Engineer: The target is a DUF2480 family protein from the Bacteroidota/Chlorobiota group.

Target sequence: MATKPLVNKVKSSGKLTTLDMEQWLKGVPVKSFDLKPLLFKEMIAKEDHFNEQLAALDLEDYQRAVVAIRCSIDTIIPTWAWLKPIPLLHEAGATYVHIGEPQDAKHAFISSKIYTTDWSPYEGKNVIIKGCSHEAISDDLYGLVLQRVSSVASKVMIGEACSNVPLFKK

Starting nanobody, numbered sequentially along the chain: QVQLQESGGGLVQPGGSLRLSCAASGSISSNSQMGWYRQAPGKQREPVAISLSEGSPVYAEPVKGRFTISRDNAQNKVYLQMNSLKPEDTAVYYCWLLESDEDELSWGQGTQVTVSS

In silico complex, binder last:
Amino acid sequence: MATKPLVNKVKSSGKLTTLDMEQWLKGVPVKSFDLKPLLFKEMIAKEDHFNEQLAALDLEDYQRAVVAIRCSIDTIIPTWAWLKPIPLLHEAGATYVHIGEPQDAKHAFISSKIYTTDWSPYEGKNVIIKGCSHEAISDDLYGLVLQRVSSVASKVMIGEACSNVPLFKK
Amino acid sequence: QVQLQESGGGLVQPGGSLRLSCAASGSISSNSQMGWYRQAPGKQREPVAISLSEGSPVYAEPVKGRFTISRDNAQNKVYLQMNSLKPEDTAVYYCWLLESDEDELSWGQGTQVTVSS
């Protein structure tokens, strides 16, 4: 689902806008989906066993979540086993599904938001990209969002977590 | 219950090659999965390769590009060709078999592979 960029009004000028990528994570749990319980003897991806165990799961807890599909045991997982839970997790209402660890899933989700966001509301604006002390948003995501927003904005600045850059003074 | 016997292990220098063989005592169905695990001293068993009934074999990351699993259903055998061997490949290698209708994995007794100067 595409969402509009988050906008904060700082002054009455109407041209200044704050972009806060952390708001995409607000209210969005990050959860692991472990393949281990679906494996025969917790070791082997045996298709009929896997399907049976997967069908017995209650996936309600994954609603609105960013889901990381992983396997907590060191074994070979064929591609079909990585993929089979994905349609079911989406059907259950997952916001985003990623094969990998939870931190990588969070990163992939934010990247997906940067790519799918309609940036036209930022046209002609002076934009502050809000710096974030939260470790979920890495420098490469700030670089990615800068590239997107600078294509439409008049001016782009970065606000660091421990400092404010005055935008307008009376 | 099918019996499995590995052979072909031994001592080899780094960069060398070995071919492991696993012979089954009876017919192996075309729907079975067969594969290899290995266990180094003081470590848990870890996967090496799987021969699926359909599709391409699947390999553990440390052995991709160096090892090749194959099977010969007519002879009731599975093979592991191990190339570009490294000291970290030193382990006991176990063949396993899972028939589609079985509740248990069949395991071989293992064959020692030692990669050392």
């Amino acid at each position: 689902m595409a969402t509009k960029p988050l906008v904060n009004k700082v002054k009455s000028s109407g041209k200044l806008t704050t972009l806060d990528m952390e708001q995409w994570l607000k209210g969005v749990p990050v959860k692991s989906f472990d393949l281990k319980p679906l494996l025969f003897k917790e070791m082997i991806a045996k298709e009929d066993h896997f399907n049976e165990q997967l069908a017995a799961l209650d996936l309600e807890d994954y609603q609105r979540a960013v889901v990381a599909i992983r396997c907590s045991i060191d074994t070979i997982i064929p591609t079909w086993a990585w993929l089979k839970p994905i349609p079911l997790l989406h059907e259950a209402g997952a916001t985003y599904v990623h094969i990998g660890e939870p931190q990588d899933a969070k990163h992939a989700f934010i990247s997906s938001k940067i790519y799918t966001t309609d940036w036209s509301p930022y046209e002609g604006k002076n934009v502050i990209i809000k710096g974030c002390s939260h470790e979920a948003i890495s420098d490469d995501l700030y670089g990615l969002v800068l590239q997107r927003v600078s294509s439409v904005a008049s001016k782009v600045m970065i606000g660091e977590a421990c400092s404010n850059v005055p935008l307008f003074k009376k | 219950q099918v019996q499995l016997q590995e052979s072909g292990g031994g001592l080899v220098q780094p960069g060398g090659s070995l071919r492991l063989s696993c012979a089954a005592s009876g017919s192996i169905s075309s729907n079975s999965q067969m594969g290899w695990y290995r266990q180094a001293p003081g470590k848990q068993r870890e996967p090496v390769a799987i021969s699926l009934s359909e599709g391409s074999p699947v390999y553990a990351e440390p052995v991709k590009g160096r090892f090749t699993i194959s099977r010969d259903n007519a002879q009731n055998k599975v093979y592991l060709q191990m190339n570009s061997l490294k000291p970290e490949d030193t382990a006991v290698y176990y063949c396993w078999l899972l028939e589609s209708d079985e509740d248990e994995l069949s395991w071989g007794q293992g064959t020692q592979v030692t990669v050392s100067s």

Analyst: The structures and outcomes here are all computed predictions, judged at the interface, rather than measurements.

Engineer: What's the binding outcome of swapping the binder's Ile50 to Arg and Leu105 to Asn?

Analyst: A predicted reduction. Ile50 in CDR2 rests against the target's Ile76, and Leu105 in CDR3 against the target's Ile44. The mutant cannot be placed reliably. Polar side chains probably suit these greasy contacts poorly, though either swap could be responsible.

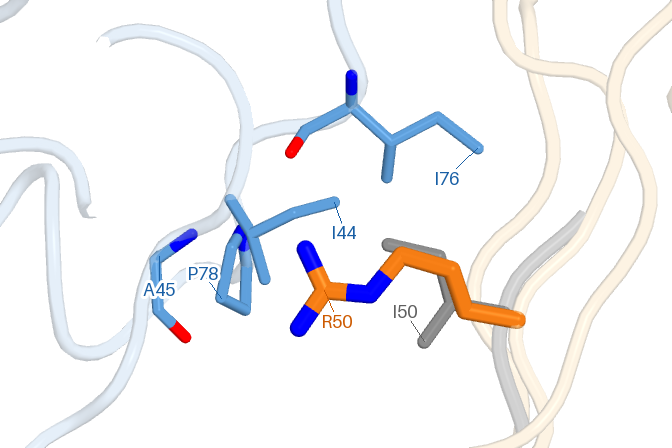
Ile50 to Arg, overlaid on the earlier pose near target Ile44, Ala45, Ile76 and Pro78, with the old side chain gray, the new orange and the target blue. Throughout, dashed lines are the polar contacts of just the one model drawn; only those that persist from model to model count as bonds in the text.

Engineer: Tell me what Asp103 to Phe with Leu105 to Gln does to affinity.

Analyst: It lowers predicted affinity. Asp103 in CDR3 only grazes the target's Phe40 and Lys41, while Leu105 covers the target's Ile44. The docking again becomes uncertain. Both mutants so far make position 105 polar, a possible shared cause.

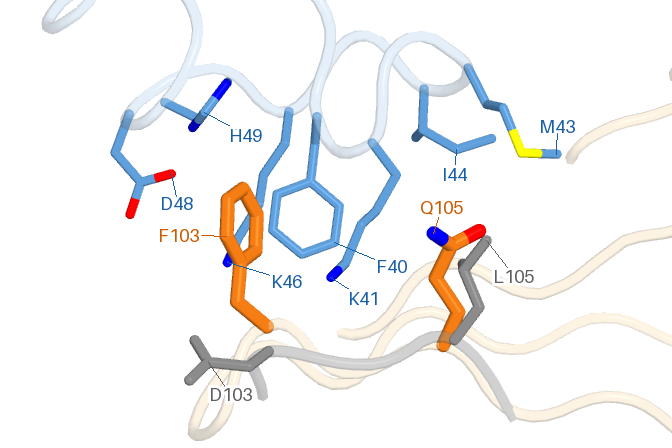
Asp103 to Phe and Leu105 to Gln, overlaid on the earlier pose near target Phe40, Lys41, Ile44 and Lys46.

Engineer: Does Ser100 to Lys with Asp103 to Gln represent an improvement?

Analyst: No, a predicted regression. Ser100 in CDR3 has a backbone hydrogen bond with the target's Lys46, and the mutant has no dependable binding position. Adding a positive charge and removing a negative one near that lysine may be unfavorable.

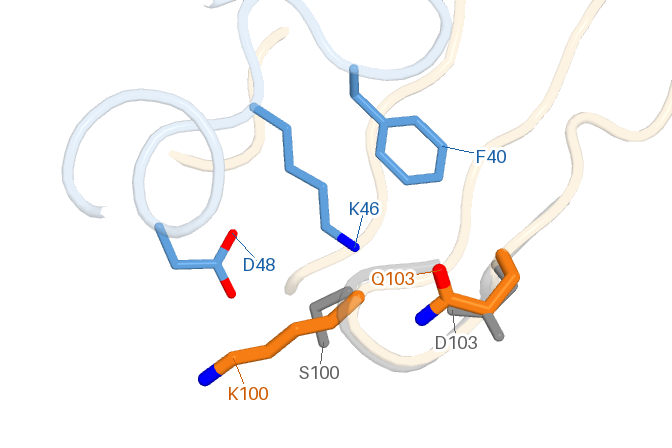
Ser100 to Lys and Asp103 to Gln beside target Phe40, Lys46 and Asp48.

Engineer: Is binding enhanced by Ile50 to Met with Leu105 to Trp?

Analyst: No, it is essentially unaltered in the prediction. Met50 reaches beyond the target's Ile76 to its Ile44 and Pro78, and Trp105 adds the target's Phe40 to Ile44. But the binder's framework loses ground: Tyr37 drops its hydrogen bond to target Thr75, Pro47 leaves target Asp74, and Trp107 leaves target Met43. Larger hydrophobic residues seem tolerated, with gains and losses cancelling. The starting design remains the baseline.

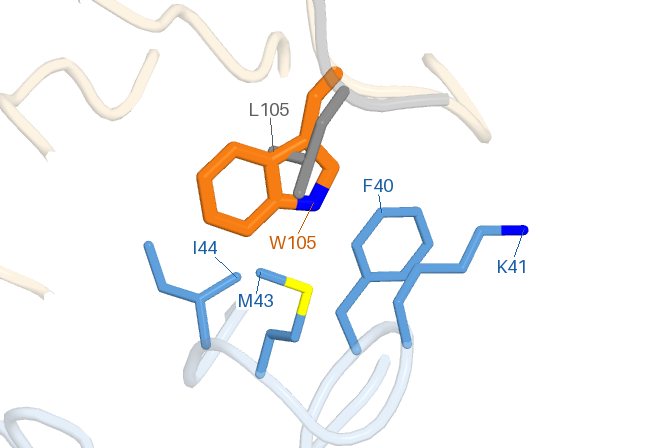
Leu105 to Trp beside target Phe40, Lys41, Met43 and Ile44.

Engineer: What's the outcome of Ser32 to Asp with Val58 to Gln?

Analyst: A predicted improvement, and this becomes the baseline. Position 32 in CDR1 has no stable target contact either way, and Gln58 in CDR2 lies against the target's Ile76 as valine did. The binder's Asp103 now sits near the target's Asp48, a like charge. These contacts don't explain the gain, and neither swap can take sole credit.

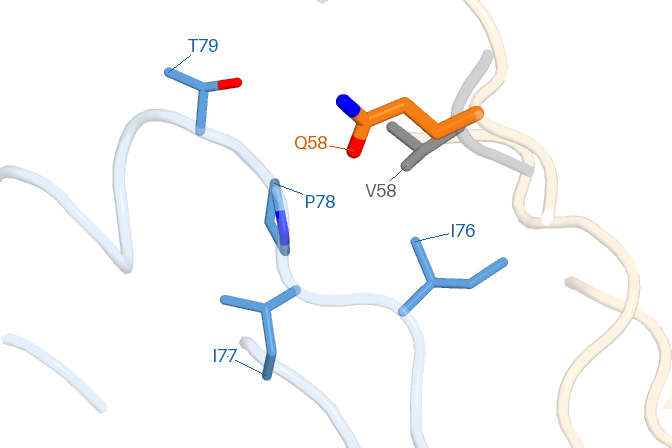
Val58 to Gln beside target Ile76, Ile77, Pro78 and Thr79.

Engineer: What does Leu98 to Gln with Asp103 to Glu do to affinity?

Analyst: It lowers it in the model. In this baseline, Leu98 in CDR3 touches the target's Phe40 and Lys46, and Asp103 touches that Phe40 and forms a salt bridge with that Lys46. Gln98 keeps only Phe40, while Glu103 trades its contacts for a backbone hydrogen bond with the target's Lys41. The binder shifts, losing the hydrogen bonds from Gln33 to target Ala45 and from Ser100 to target Lys46. Keeping the negative charge is apparently not enough to hold this arrangement.

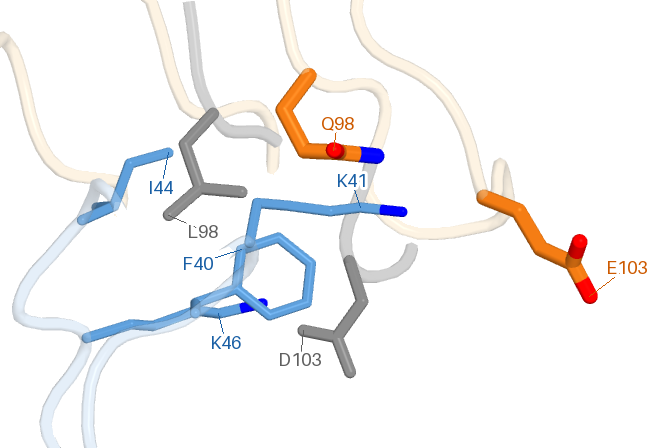
Leu98 to Gln and Asp103 to Glu beside target Phe40, Lys41, Ile44 and Lys46.

Engineer: Is Gln58 to Leu with Asp103 to Met an improvement?

Analyst: No, a large predicted regression, with no trustworthy docking. Leucine could in principle replace Gln58 against the target's Ile76, but methionine cannot reproduce Asp103's salt bridge to the target's Lys46. That makes position 103 a plausible, though unproven, cause.

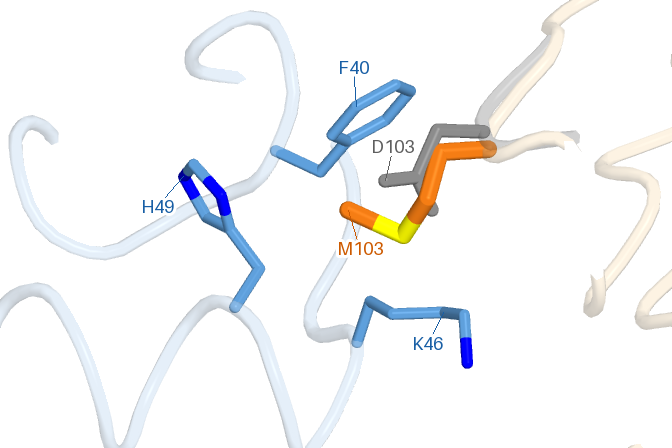
Asp103 to Met beside target Phe40, Lys46 and His49.

Engineer: Does Tyr59 to Phe enhance binding?

Analyst: No, predicted binding is essentially unaltered. Either ring at this CDR2 position just brushes the target's Ile76, so the hydroxyl seems to contribute little. Tyr59 stays.

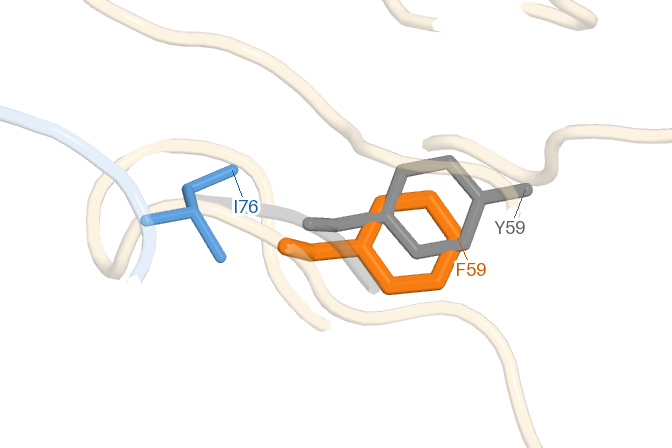
Tyr59 to Phe near target Ile76.

Engineer: What's the binding outcome of Leu52 to Trp?

Analyst: A predicted improvement. Leu52 in CDR2 touches the target's Pro78, and tryptophan keeps that contact while extending to the target's Ala45. The binder's Gln58 also gains a hydrogen bond to the backbone of target Ile77. A broad aromatic face suits a proline ring, and may settle the neighboring residues too. This lone swap earns the credit and joins the baseline.

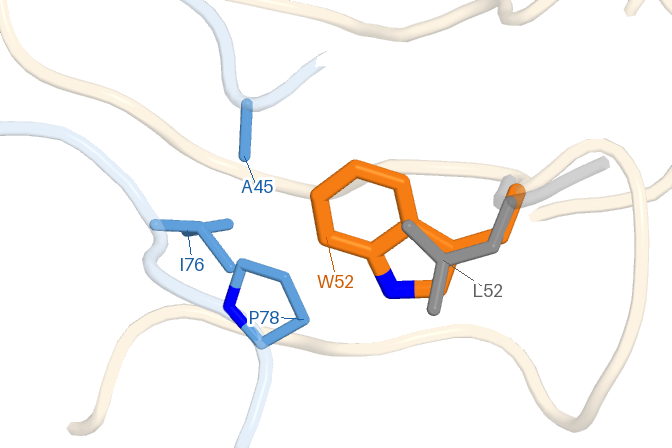
Leu52 to Trp beside target Ala45, Ile76 and Pro78.

Engineer: With Trp52 in place, tell me what Tyr59 to Phe does to affinity.

Analyst: It leaves predicted affinity about unchanged. Both residues still make only glancing contact with the target's Ile76, so the baseline keeps tyrosine.

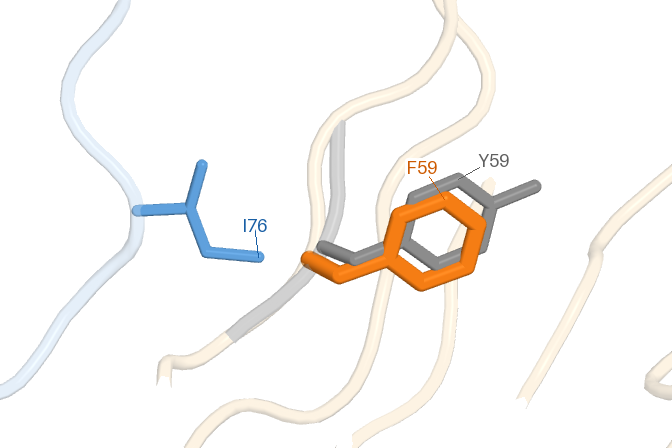
Tyr59 to Phe near target Ile76, in the Trp52 design.

Engineer: Does Trp52 to Ala with Leu105 to Glu represent an improvement?

Analyst: No, a large predicted regression, and the binder's placement becomes uncertain. Alanine removes the ring covering the target's Ala45 and Pro78. Glutamate brings a charge to where Leu105 meets the target's Lys41 and Ile44. It might pair with the lysine, but losing nonpolar cover at both sites probably matters more.

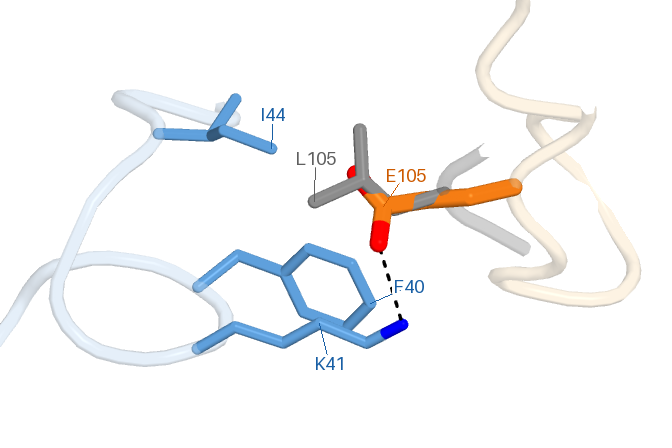
Leu105 to Glu beside target Phe40, Lys41 and Ile44.

Engineer: Is binding enhanced by Gln58 to Arg?

Analyst: No, it is predicted to be diminished. Gln58 rests on the target's Ile76 and hydrogen-bonds to the backbone of its Ile77. Arginine only skims the target from Ile76 to Thr79, suggesting that the longer, charged side chain is harder to seat here.

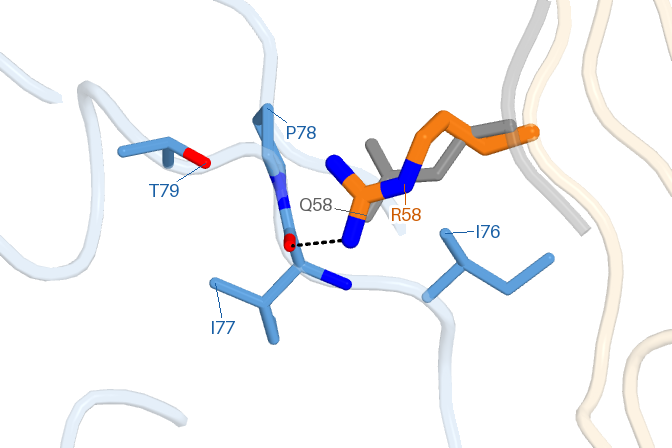
Gln58 to Arg beside target Ile76, Ile77, Pro78 and Thr79.

Engineer: What's the outcome of Gln33 to Ser with Ser100 to Pro?

Analyst: A large predicted reduction. Gln33 in CDR1 hydrogen-bonds to the backbone of target Ala45, which the shorter serine seems unable to reach. Position 100 has only slight contact with the target's Lys46 before and after, though proline restricts the loop and lacks a backbone NH. The binder's Gln58 also loses its bond to target Ile77, and Asp103 its salt bridge to target Lys46. New contacts elsewhere apparently don't compensate.

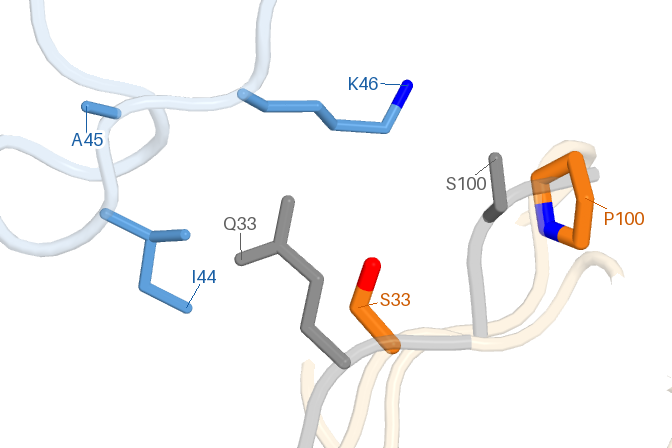
Gln33 to Ser and Ser100 to Pro beside target Ile44, Ala45 and Lys46.

Engineer: What does Gln58 to Arg with Leu105 to Val do to affinity?

Analyst: It lowers predicted affinity sharply. This time Arg58 retains glutamine's contacts with the target's Ile76 and Ile77, and adds a hydrogen bond to its Thr79. Val105 keeps the target's Ile44 but exchanges Lys41 for Phe40, which the binder's Asp103 stops touching. Since arginine alone costs less, the shorter valine probably adds to the damage, but the contacts don't explain so large a drop.

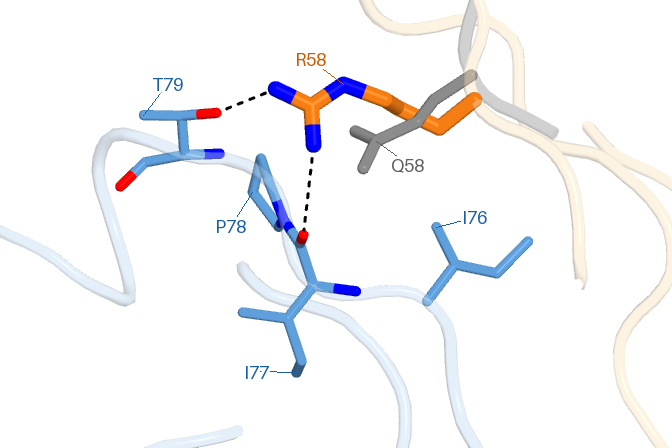
Gln58 to Arg, in the double mutant, beside target Ile76, Ile77, Pro78 and Thr79.

Engineer: Is Gln58 to Trp with Leu105 to Asp an improvement?

Analyst: No, a large predicted regression, without a reliable bound arrangement. Tryptophan may be too bulky for Gln58's place by the target's Ile76 and Ile77, and aspartate replaces leucine with a charge beside the target's Ile44. Either could be the cause.

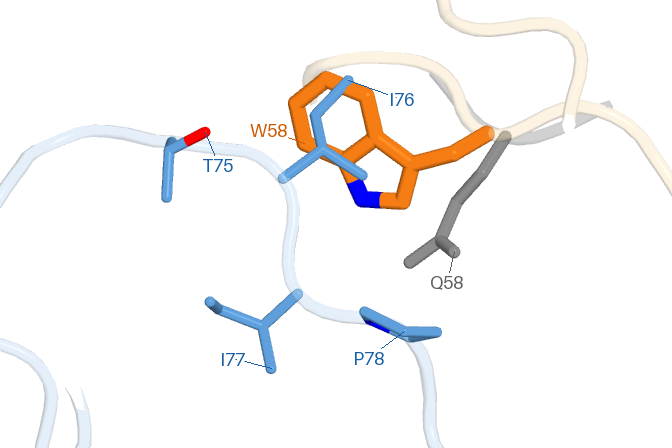
Gln58 to Trp, overlaid on the earlier pose near target Thr75, Ile76, Ile77 and Pro78.

Engineer: Is binding enhanced by Gln33 to Tyr with Ser100 to Asn?

Analyst: Yes, enhanced in the prediction, and both swaps enter the baseline. Tyr33 gives up the hydrogen bond to the target's Ala45 and instead lies against its Ile44 and Lys46. Asn100 turns a faint contact with that Lys46 into close packing and a backbone hydrogen bond. The binder's Leu98 also picks up the target's Ile44. An aromatic ring suits both isoleucine and the hydrocarbon stem of lysine, so better coverage is a likely reason, although the credit belongs to the pair.

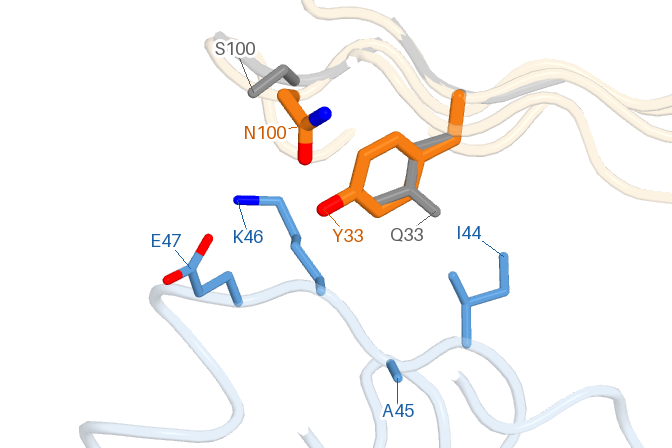
Gln33 to Tyr and Ser100 to Asn beside target Ile44, Ala45, Lys46 and Glu47.

Engineer: What's the binding outcome of Glu99 to Lys?

Analyst: No meaningful predicted shift. Neither residue at this CDR3 position holds a lasting contact with the target, which probably explains why reversing the charge matters so little. Glu99 stays.

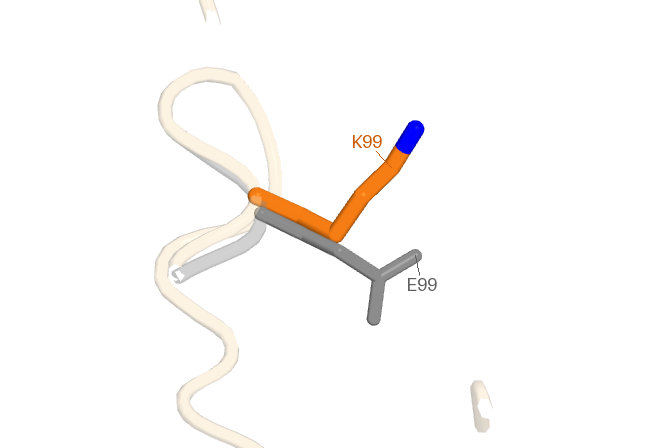
Glu99 to Lys, with no target residue close enough to draw.

Engineer: Which design comes out best overall?

Analyst: The one carrying Ser32 to Asp, Gln33 to Tyr, Leu52 to Trp, Val58 to Gln and Ser100 to Asn. It is predicted to bind far better than the start, with moderate confidence in the modelled interface.

Final sequence: QVQLQESGGGLVQPGGSLRLSCAASGSISSNDYMGWYRQAPGKQREPVAISWSEGSPQYAEPVKGRFTISRDNAQNKVYLQMNSLKPEDTAVYYCWLLENDEDELSWGQGTQVTVSS

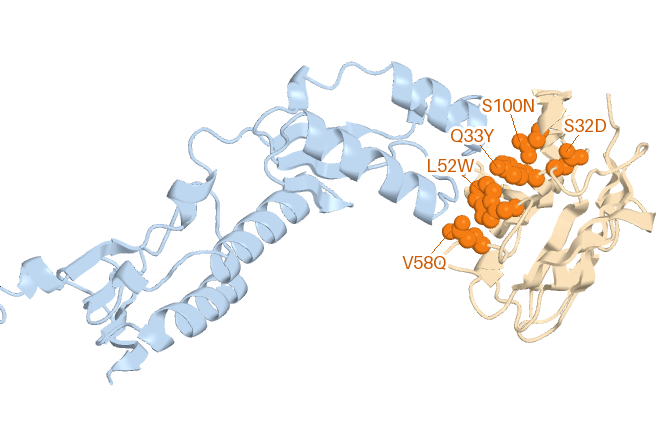
The whole final complex, with the target pale blue, the binder pale orange and side chains that differ from the start as orange spheres.

Engineer: What does this target want from a binder?

Analyst: The predictions favor covering two target loop segments with mostly hydrophobic side chains, supported by a few well-placed polar ones.

On the target's Phe40 to Lys46 segment, the binder's Tyr33, Trp96, Leu98 and Leu105 gather around Ile44, while framework Tyr37 and Trp107 meet Met43. The target's Lys46 takes a backbone hydrogen bond from Asn100 and a salt bridge from Asp103, which seems worth keeping despite the target's nearby Asp48.

On the target's Asp74 to Pro78 segment, the binder's Pro47, Ile50 and Gln58 cover Ile76. The models favor a large aromatic at binder position 52 against target Pro78, the clearest single gain, and glutamine at 58, bonding to the target's Ile77 backbone. The binder's Tyr37 adds a hydrogen bond to target Thr75.

The predictions argue against arginine at binder position 58. They also disfavor polar or charged residues at 105, replacing Asp103, and shrinking 33 or 52, though those lessons come from paired swaps. The changes at binder positions 59 and 99 make little predicted difference.